# Reading the interface between a minibinder and HxlR

The target is the putative HTH-type transcriptional activator HxlR from Clostridium, possibly just one domain of it. Its binding site spans helices, strands and loops, mixing nonpolar patches with positively charged side chains.

Target sequence: MKKREIKYPIELVVSLLCDKWKFIILCKLRKGTKRFGELQNEIGNISAKVLTAQLKELERNGFIKREVYSEEVPIKVEYSLTELGQSLYPIMESMFDWGMKNKDKFTEEYNIIIDENLKFSK

Starting minibinder, 67 residues: DEEDEEEELEELFDKAMDSAKKFLKKILKKFAKKNPGNPEAIKKFKKKLLDYYDYFHVILQEFLDSQ

Modelled complex:
């Protein structure tokens, strides 16, 4: 498959990260190692197909790691942030802060319901 | 057609995972009704059911990735 051309560095960031699911997944994984069902339940409105594809892409790009514990019965799989994934936090924190500061300017276009720290209540 | 079969399998994957989740929720509800006043037993059973849900996901993903 032909590699994508990137002419502007911001294009790289957009290509890798600008998807609502990726940021939500990375936010949940900052709170600790998660299993597939935990992630799906905590995010709430994501299908198994979409979550699987998002996790594969995040793993392929080196932002998360998928650890398999074959000795467990049943086999256990966990997802966690890599060092590269953790390095995104200052960027994500700045984006979160901007969103919180400016959310009231966009209420005509969006119904904005925000959990205080992207905390998944249940 | 290979593309049509792949799309059908991916749709079935989603339906299977959704069906499994719905089934396990029903099992958990029945367990909770039979064990009122024991929230720790319910929590422990829920965690076990989630372990099997996650395993079902592993099996289906491996199968689809091998196609």
């Amino acid at each position: 498959m032909k590699k994508r051309e990137i002419k502007y560095p911001i294009e790289l960031v957009v290509s890798l990260l600008c998807d609502k699911w990726k940021f939500i997944i990375l936010c949940k994984l900052r709170k600790g190692t998660k299993r597939f069902g935990e992630l799906q339940n905590e995010i709430g409105n994501i299908s198994a197909k979409v979550l699987t594809a998002q996790l594969k892409e995040l793993e392929r790009n080196g932002f998360i790691k998928r650890e398999v514990y074959s000795e467990e019965v049943p086999i256990k799989v966990e997802y966690s942030l890599t060092e590269l994934g953790q390095s995104l936090y200052p960027i994500m924190e700045s984006m979160f802060d901007w969103g919180m500061k400016n959310k009231d300017k966009f209420t005509e276009e969006y119904n904005i319901i925000i959990d205080e720290n992207l905390k998944f209540s249940k | 057609d290979e593309e049509d079969e792949e799309e059908e399998l991916e749709e079935l994957f989603d339906k299977a995972m959704d069906s499994a989740k719905k089934f396990l929720k029903k099992i958990l509800k029945k367990f909770a009704k039979k064990n009122p006043g024991n929230p720790e037993a319910i929590k422990k059973f829920k965690k076990k059911l989630l372990d099997y849900y996650d395993y079902f996901h592993v099996i289906l993903q491996e199968f689809l990735d091998s196609q």

The binder's first helix lies mainly against target Ala48 and Lys49. Its second helix meets target Arg35, Phe36, Thr52, Lys56 and the loop carrying Pro74. Every structure and outcome here is predicted, and none rests on a binding measurement.

Each variant is made from the parent, the best design so far, and compared with it. Mutations always refer to the binder.

## 1. Y52R

Tyr52, in the binder's second helix, rests against target Pro74. Does Y52R compromise binding?

No, it is predicted to strengthen it, and the variant becomes the parent. The arginine only grazes target Pro74, so the contacts do not explain the gain.

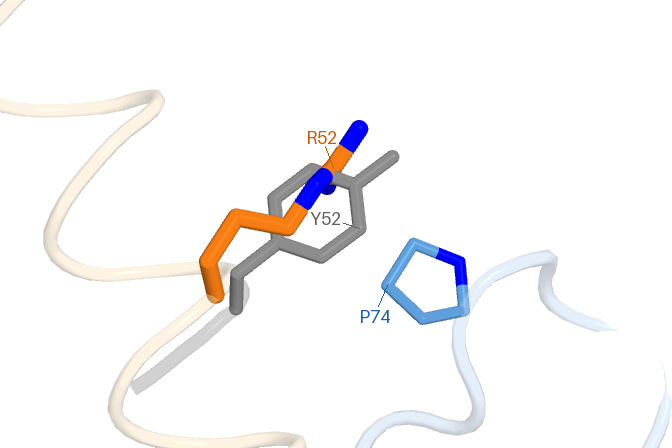
Y52R beside target Pro74, with the old side chain gray, the new one orange and target residues blue. Here and below, any dashes link polar atoms that lie close in one sampled model; some don't hold up in repeat predictions, and the text doesn't count them.

## 2. E11G

Glu11, in the binder's first helix, forms a salt bridge with target Lys49. Would dropping E11G from the panel mean missing a better binder?

No, drop it; predicted binding declines sharply. Glycine makes no lasting target contact. Besides removing the salt bridge, its flexibility probably destabilizes the helix.

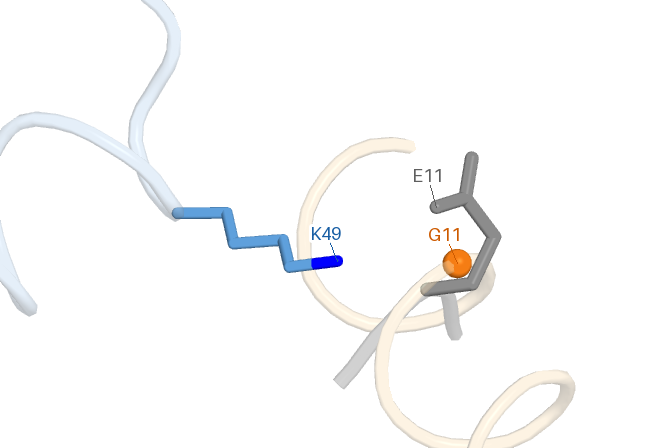
E11G beside target Lys49.

## 3. V58Y

Val58, in the binder's second helix, touches target Val77. Would swapping the parent for the V58Y variant improve our hit?

Yes, it is a predicted improvement, and V58Y is carried forward. Tyrosine reaches target Val68 and Ile75 as well as Val77, while binder Glu62 gains a salt bridge with target Arg66. The ring likely covers nonpolar surface that valine is too short to reach.

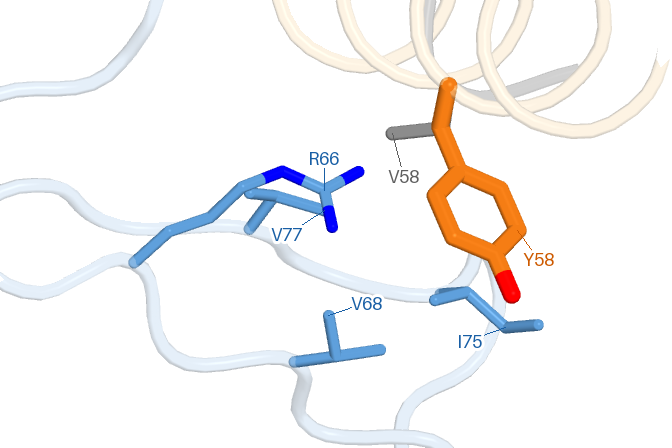
V58Y with target Arg66, Val68, Ile75 and Val77.

## 4. D54S

Asp54, in the binder's second helix, lies against target Arg35, forms a salt bridge with it and hydrogen-bonds to the backbone of target Gly37. Is D54S deleterious to binding?

Yes, severely so in the prediction. The variant has no reliable bound arrangement. Short, uncharged serine presumably cannot replace a carboxylate that engages both arginine and backbone.

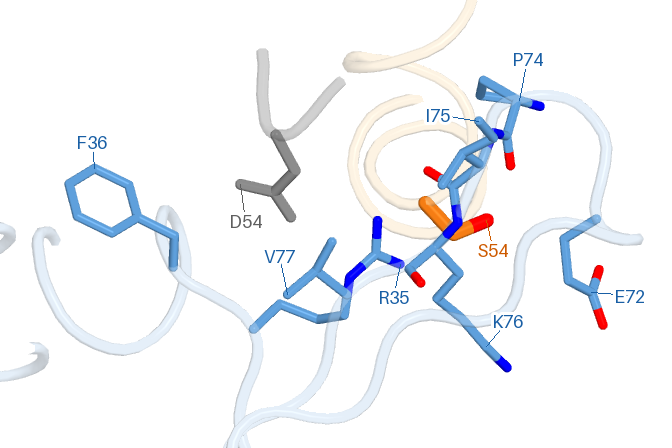
D54S, overlaid on the parent's pose, with target residues including Arg35, Phe36 and Ile75.

## 5. F13Y and Y53L

Binder Phe13, in the first helix, contacts target Ala48, Lys49 and Thr52. Binder Tyr53, in the second, covers target Phe36 and Gly37 and hydrogen-bonds to Gln40. Should I prioritize F13Y with Y53L when choosing binders to make?

No, deprioritize the pair; predicted binding falls steeply, and the binder's placement becomes uncertain. The added hydroxyl at position 13 may suit its surroundings poorly, or the ring at 53 may be missed, but this variant cannot separate the effects.

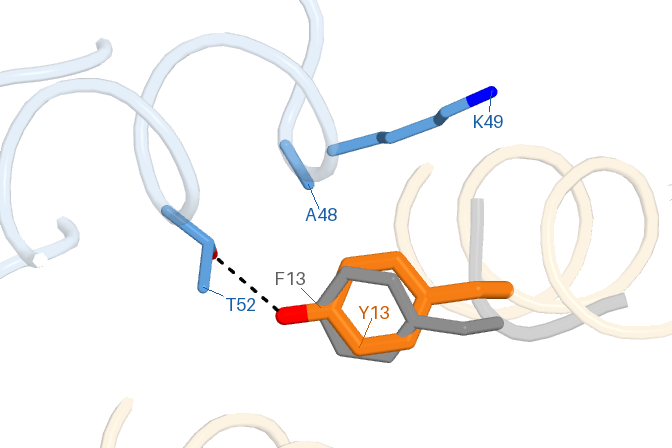
F13Y with target Ala48, Lys49 and Thr52.

## 6. F13L and D14S

Binder Phe13 sits against target Ala48, Lys49 and Thr52. Its neighbor Asp14 touches target Lys49 and hydrogen-bonds to the backbone of Ala48 and Lys49. Does F13L with D14S compromise binding?

No, predicted binding is about the same, and the parent stays. Leucine retains target Ala48, serine touches target Lys49 and bonds to its backbone, and binder Glu7 gains a salt bridge to that lysine. The smaller side chains seem to preserve enough of the original chemistry.

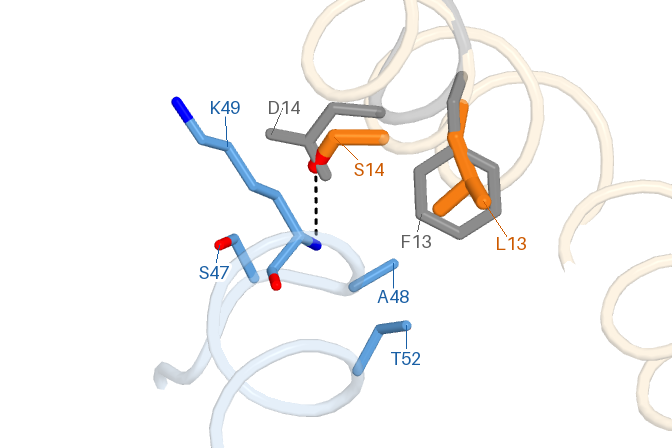
F13L and D14S with target Ser47, Ala48, Lys49 and Thr52.

## 7. E11K and F13T

Binder Glu11 pairs with target Lys49, while binder Phe13 meets target Ala48, Lys49 and Thr52. If I leave out E11K with F13T, do I miss a better binder?

No, expected binding declines. The new lysine has no stable partner, and threonine touches only target Ala48. Reversing the charge near target Lys49 and shrinking the nonpolar contact could each contribute.

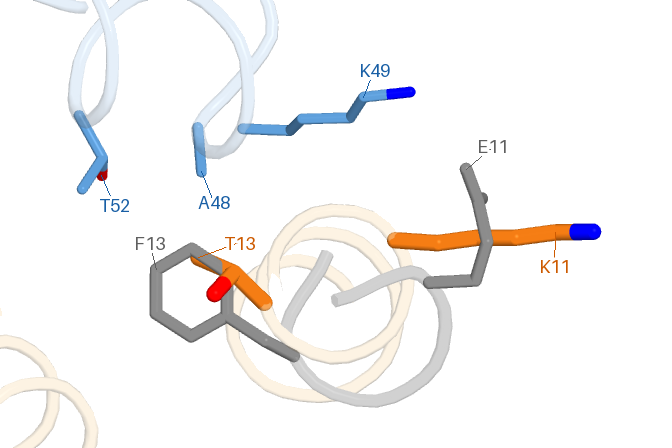
E11K and F13T with target Ala48, Lys49 and Thr52.

## 8. Y55W

Tyr55, in the binder's second helix, leans on target Pro74 and Ile75. Would replacing the parent with the Y55W variant be an improvement?

No, it is a predicted setback. Tryptophan keeps target Pro74 but loses Ile75, suggesting that the bulkier ring fits this loop less well.

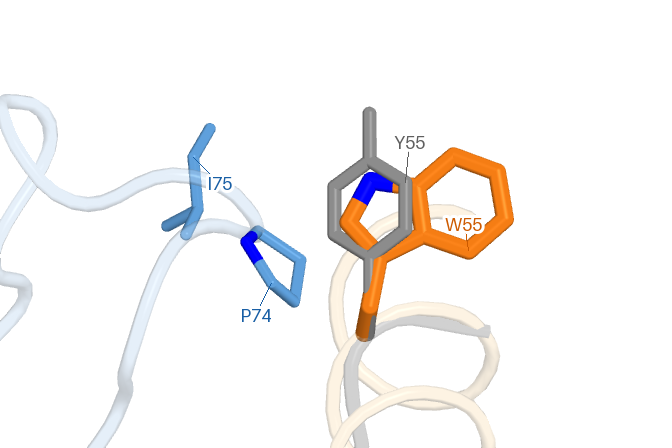
Y55W beside target Pro74 and Ile75.

## 9. D14S

Binder Asp14 hydrogen-bonds to the backbone of target Ala48 and Lys49 and rests against the lysine. Is D14S alone deleterious?

No, it is computed to be neutral, and the parent is retained. Serine still touches target Lys49 but lacks the backbone bonds, which therefore appear dispensable here.

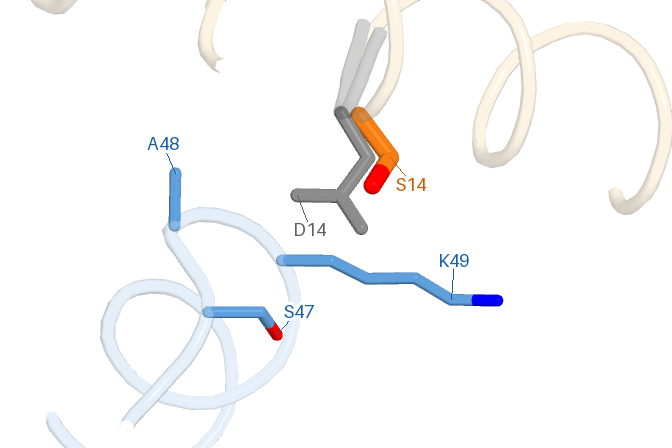
D14S with target Ser47, Ala48 and Lys49.

## 10. M17A

Met17, in the binder's first helix, nestles against target Ala48. Does M17A deserve priority among the binders to make?

No, predicted binding falls greatly, and no dependable bound structure emerges. Methionine's long nonpolar side chain probably fills space that alanine leaves empty. A contact that looks modest can still matter a great deal.

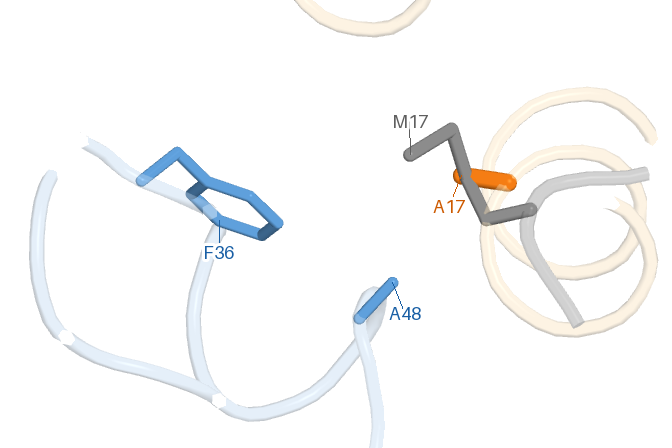
M17A with target Phe36 and Ala48.

## 11. F13E

The ring of binder Phe13 lies across target Ala48, Lys49 and Thr52. Does F13E compromise binding?

Yes, modelled binding is badly compromised. Glutamate touches target Ala48 and Thr52 and hydrogen-bonds to the threonine. Elsewhere, binder Lys21 loses its hydrogen bond to target Asn41, and binder Asp54 loses its packing against target Arg35. The new bond probably cannot repay the cost of partly burying a charge.

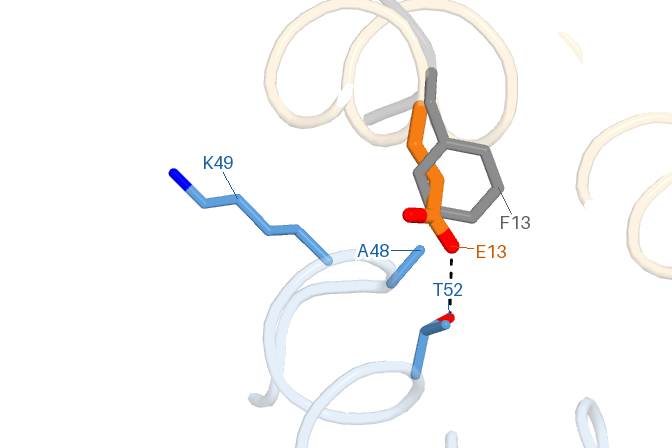
F13E with target Ala48, Lys49 and Thr52.

## 12. F13R

The parent still places Phe13 against target Ala48, Lys49 and Thr52. Would cutting F13R from the panel cost me a better binder?

No, cut it; predicted binding is far weaker. Arginine touches only target Thr52. Binder Glu7 gains a salt bridge with target Lys49, but binder Gln61 loses contact with target Thr52. With either charge faring poorly, this position appears to need a nonpolar side chain.

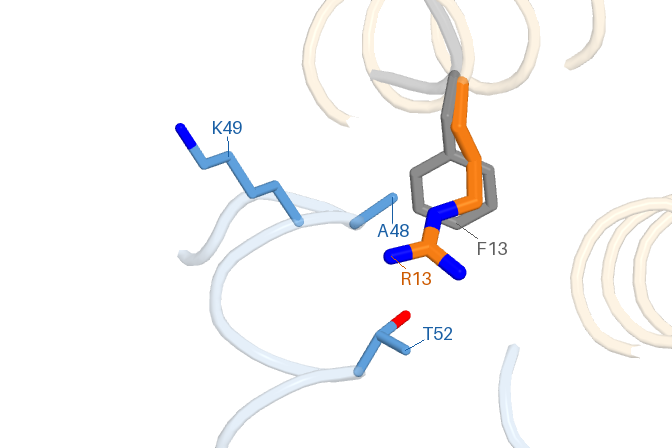
F13R with target Ala48, Lys49 and Thr52.

## 13. D51Y

Asp51, in the binder's second helix, forms a salt bridge with target Arg35. Would switching to the D51Y variant improve our hit?

No, the prediction is a lateral change, so the parent stands. Tyrosine lies against target Arg35, and that packing may compensate for the lost charge pair.

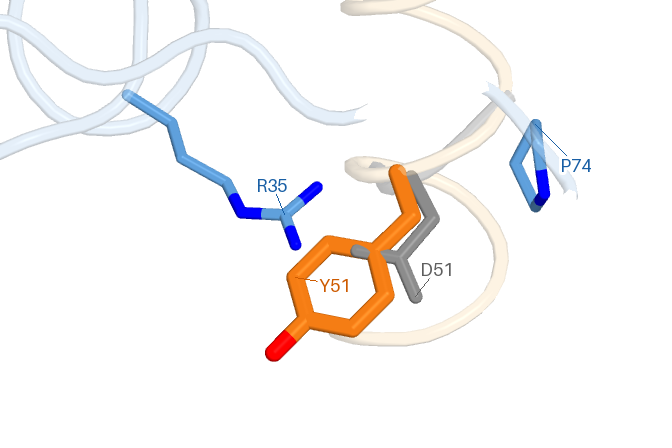
D51Y with target Arg35 and Pro74.

## 14. E10L and F13L

In the binder's first helix, Glu10 touches target Lys49, and Phe13 touches target Ala48, Lys49 and Thr52. Is E10L with F13L deleterious to binding?

No, the pair is predicted to be advantageous, and both mutations enter the parent. Binder Leu10 meets target Lys49 and Thr52, while binder Leu13 keeps target Ala48. Binder Glu6 and Glu7 gain salt bridges to target Lys56 and Lys49, respectively, and binder Glu11 now also packs against that Lys49. Binder Lys21 loses its bond to target Asn41, and binder Gln61 its contact with target Thr52.

The leucines may share the surface that phenylalanine covered. The neutral results of variants 6 and 9 hint that E10L matters, but it is not tested alone.

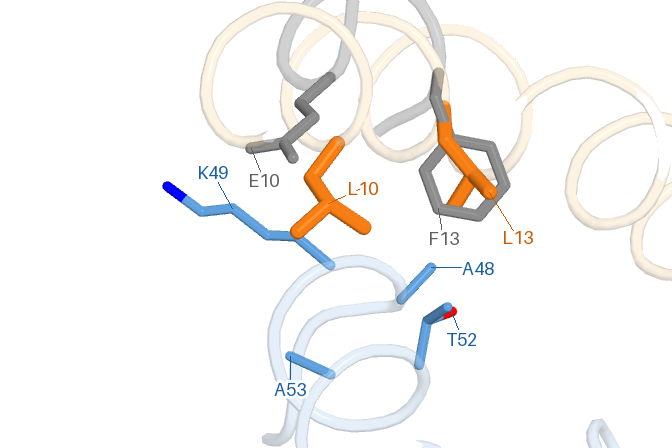
E10L and F13L with target Ala48, Lys49, Thr52 and Ala53.

## 15. D54G

Binder Asp54 still engages target Arg35 through packing and charge, and the backbone of target Gly37 through a hydrogen bond. Should I prioritize D54G?

No, expected binding drops steeply, with no trustworthy placement of the binder. Glycine may loosen the helix, but the similar result with serine points to the missing carboxylate as the likely cause.

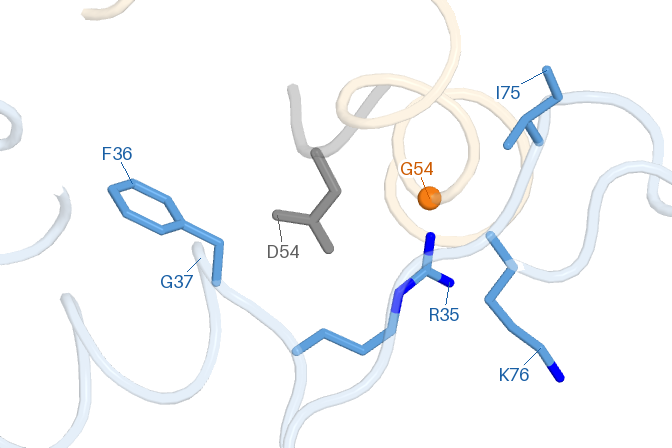
D54G, overlaid on the parent's pose, with target residues including Arg35, Phe36 and Gly37.

## 16. H57F and E62W

In the binder's second helix, His57 touches target Phe36 and hydrogen-bonds to target Thr52, while Glu62 pairs with target Arg66. Does H57F with E62W compromise binding?

Yes, predicted binding suffers heavily. Phenylalanine touches target Phe36 and Thr52 without the hydrogen bond, and tryptophan finds no consistent partner. Binder Gln61 gains a hydrogen bond to target Arg66, but binder Glu6, Leu10 and Leu13 lose their respective contacts with target Lys56, Thr52 and Ala48. Trading polar pairings for bulk may shift the whole binder, though neither mutation can be blamed alone.

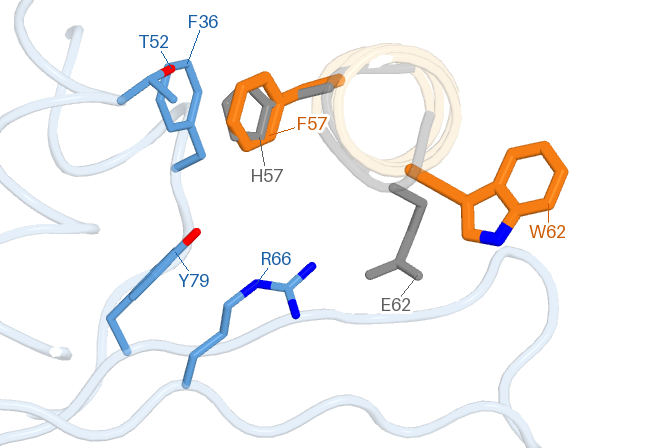
H57F and E62W with target Phe36, Thr52, Arg66 and Tyr79.

## 17. R52Y

In this parent, binder Arg52 rests on target Pro74. Would omitting R52Y, which restores the starting residue, mean missing a better binder?

No, it is predicted to bind about the same, and arginine stays. Tyrosine also contacts target Pro74. Arginine's earlier advantage may depend on the surrounding sequence.

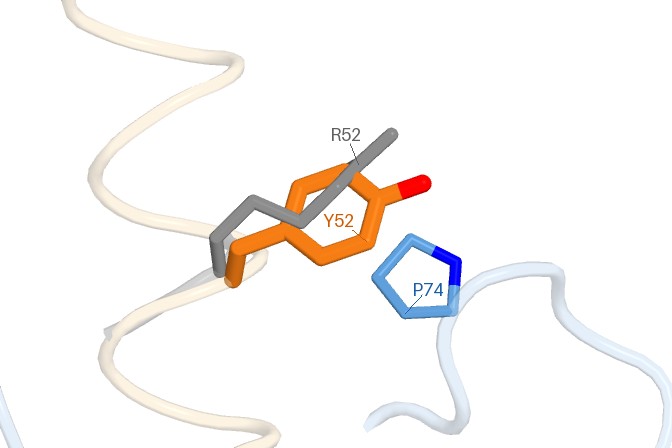
R52Y beside target Pro74.

## 18. Y53Q

Binder Tyr53 covers target Phe36 and Gly37 and hydrogen-bonds to target Gln40. Would trading the parent for the Y53Q variant improve our hit?

No, it is a computed setback. Glutamine holds no persistent target contact. Although it can form hydrogen bonds, it probably lacks the reach and flat surface that suit this patch.

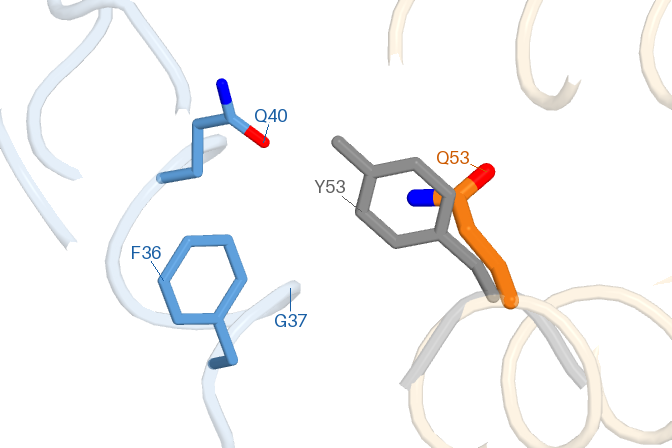
Y53Q with target Phe36, Gly37 and Gln40.

## 19. Y58E

Binder Tyr58 spans target Val68, Ile75 and Val77. Is Y58E deleterious to binding?

Yes, it is predicted to be strongly deleterious. Glutamate forms a salt bridge with target Arg66 and keeps Val77, but loses Val68 and Ile75. A charge pair apparently cannot replace coverage of this nonpolar patch.

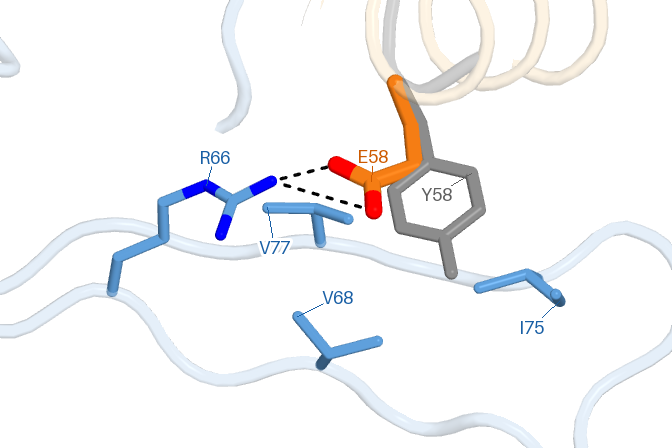
Y58E with target Arg66, Val68, Ile75 and Val77.

## What HxlR wants from a binder

The best design carries E10L, F13L, Y52R and V58Y. It is predicted to bind far better than the starting design, with a confidently modelled interface.

Final sequence: DEEDEEEELLELLDKAMDSAKKFLKKILKKFAKKNPGNPEAIKKFKKKLLDRYDYFHYILQEFLDSQ

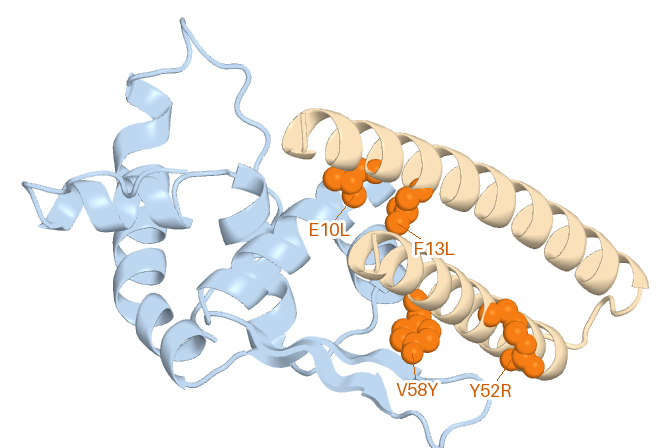
The final complex, with the target pale blue, the binder pale orange and side chains that differ from the start as orange spheres.

On the binder's second helix, the predictions favor aspartate at 54, facing target Arg35 and the Gly37 backbone. Around it they favor tyrosines: at 53 for target Phe36 and Gln40, at 55 for target Pro74 and Ile75, and at 58 for target Val68, Ile75 and Val77. Binder His57 and Glu62 seem worth keeping, although they are only tested together.

On the first helix, the predictions favor methionine at 17 and a nonpolar residue at 13, with leucines at 10 and 13 the best combination tried. Nearby glutamates, including binder Glu11, complement the target's lysines. Binder positions 14, 51 and 52 appear more forgiving.

The predictions argue against charge at binder positions 13 or 58, small replacements at 17 or 54, glycine at 11, tryptophan at 55 and loss of the ring at 53. On this target, they favor keeping well-fitted nonpolar packing over trading it for a new salt bridge or hydrogen bond.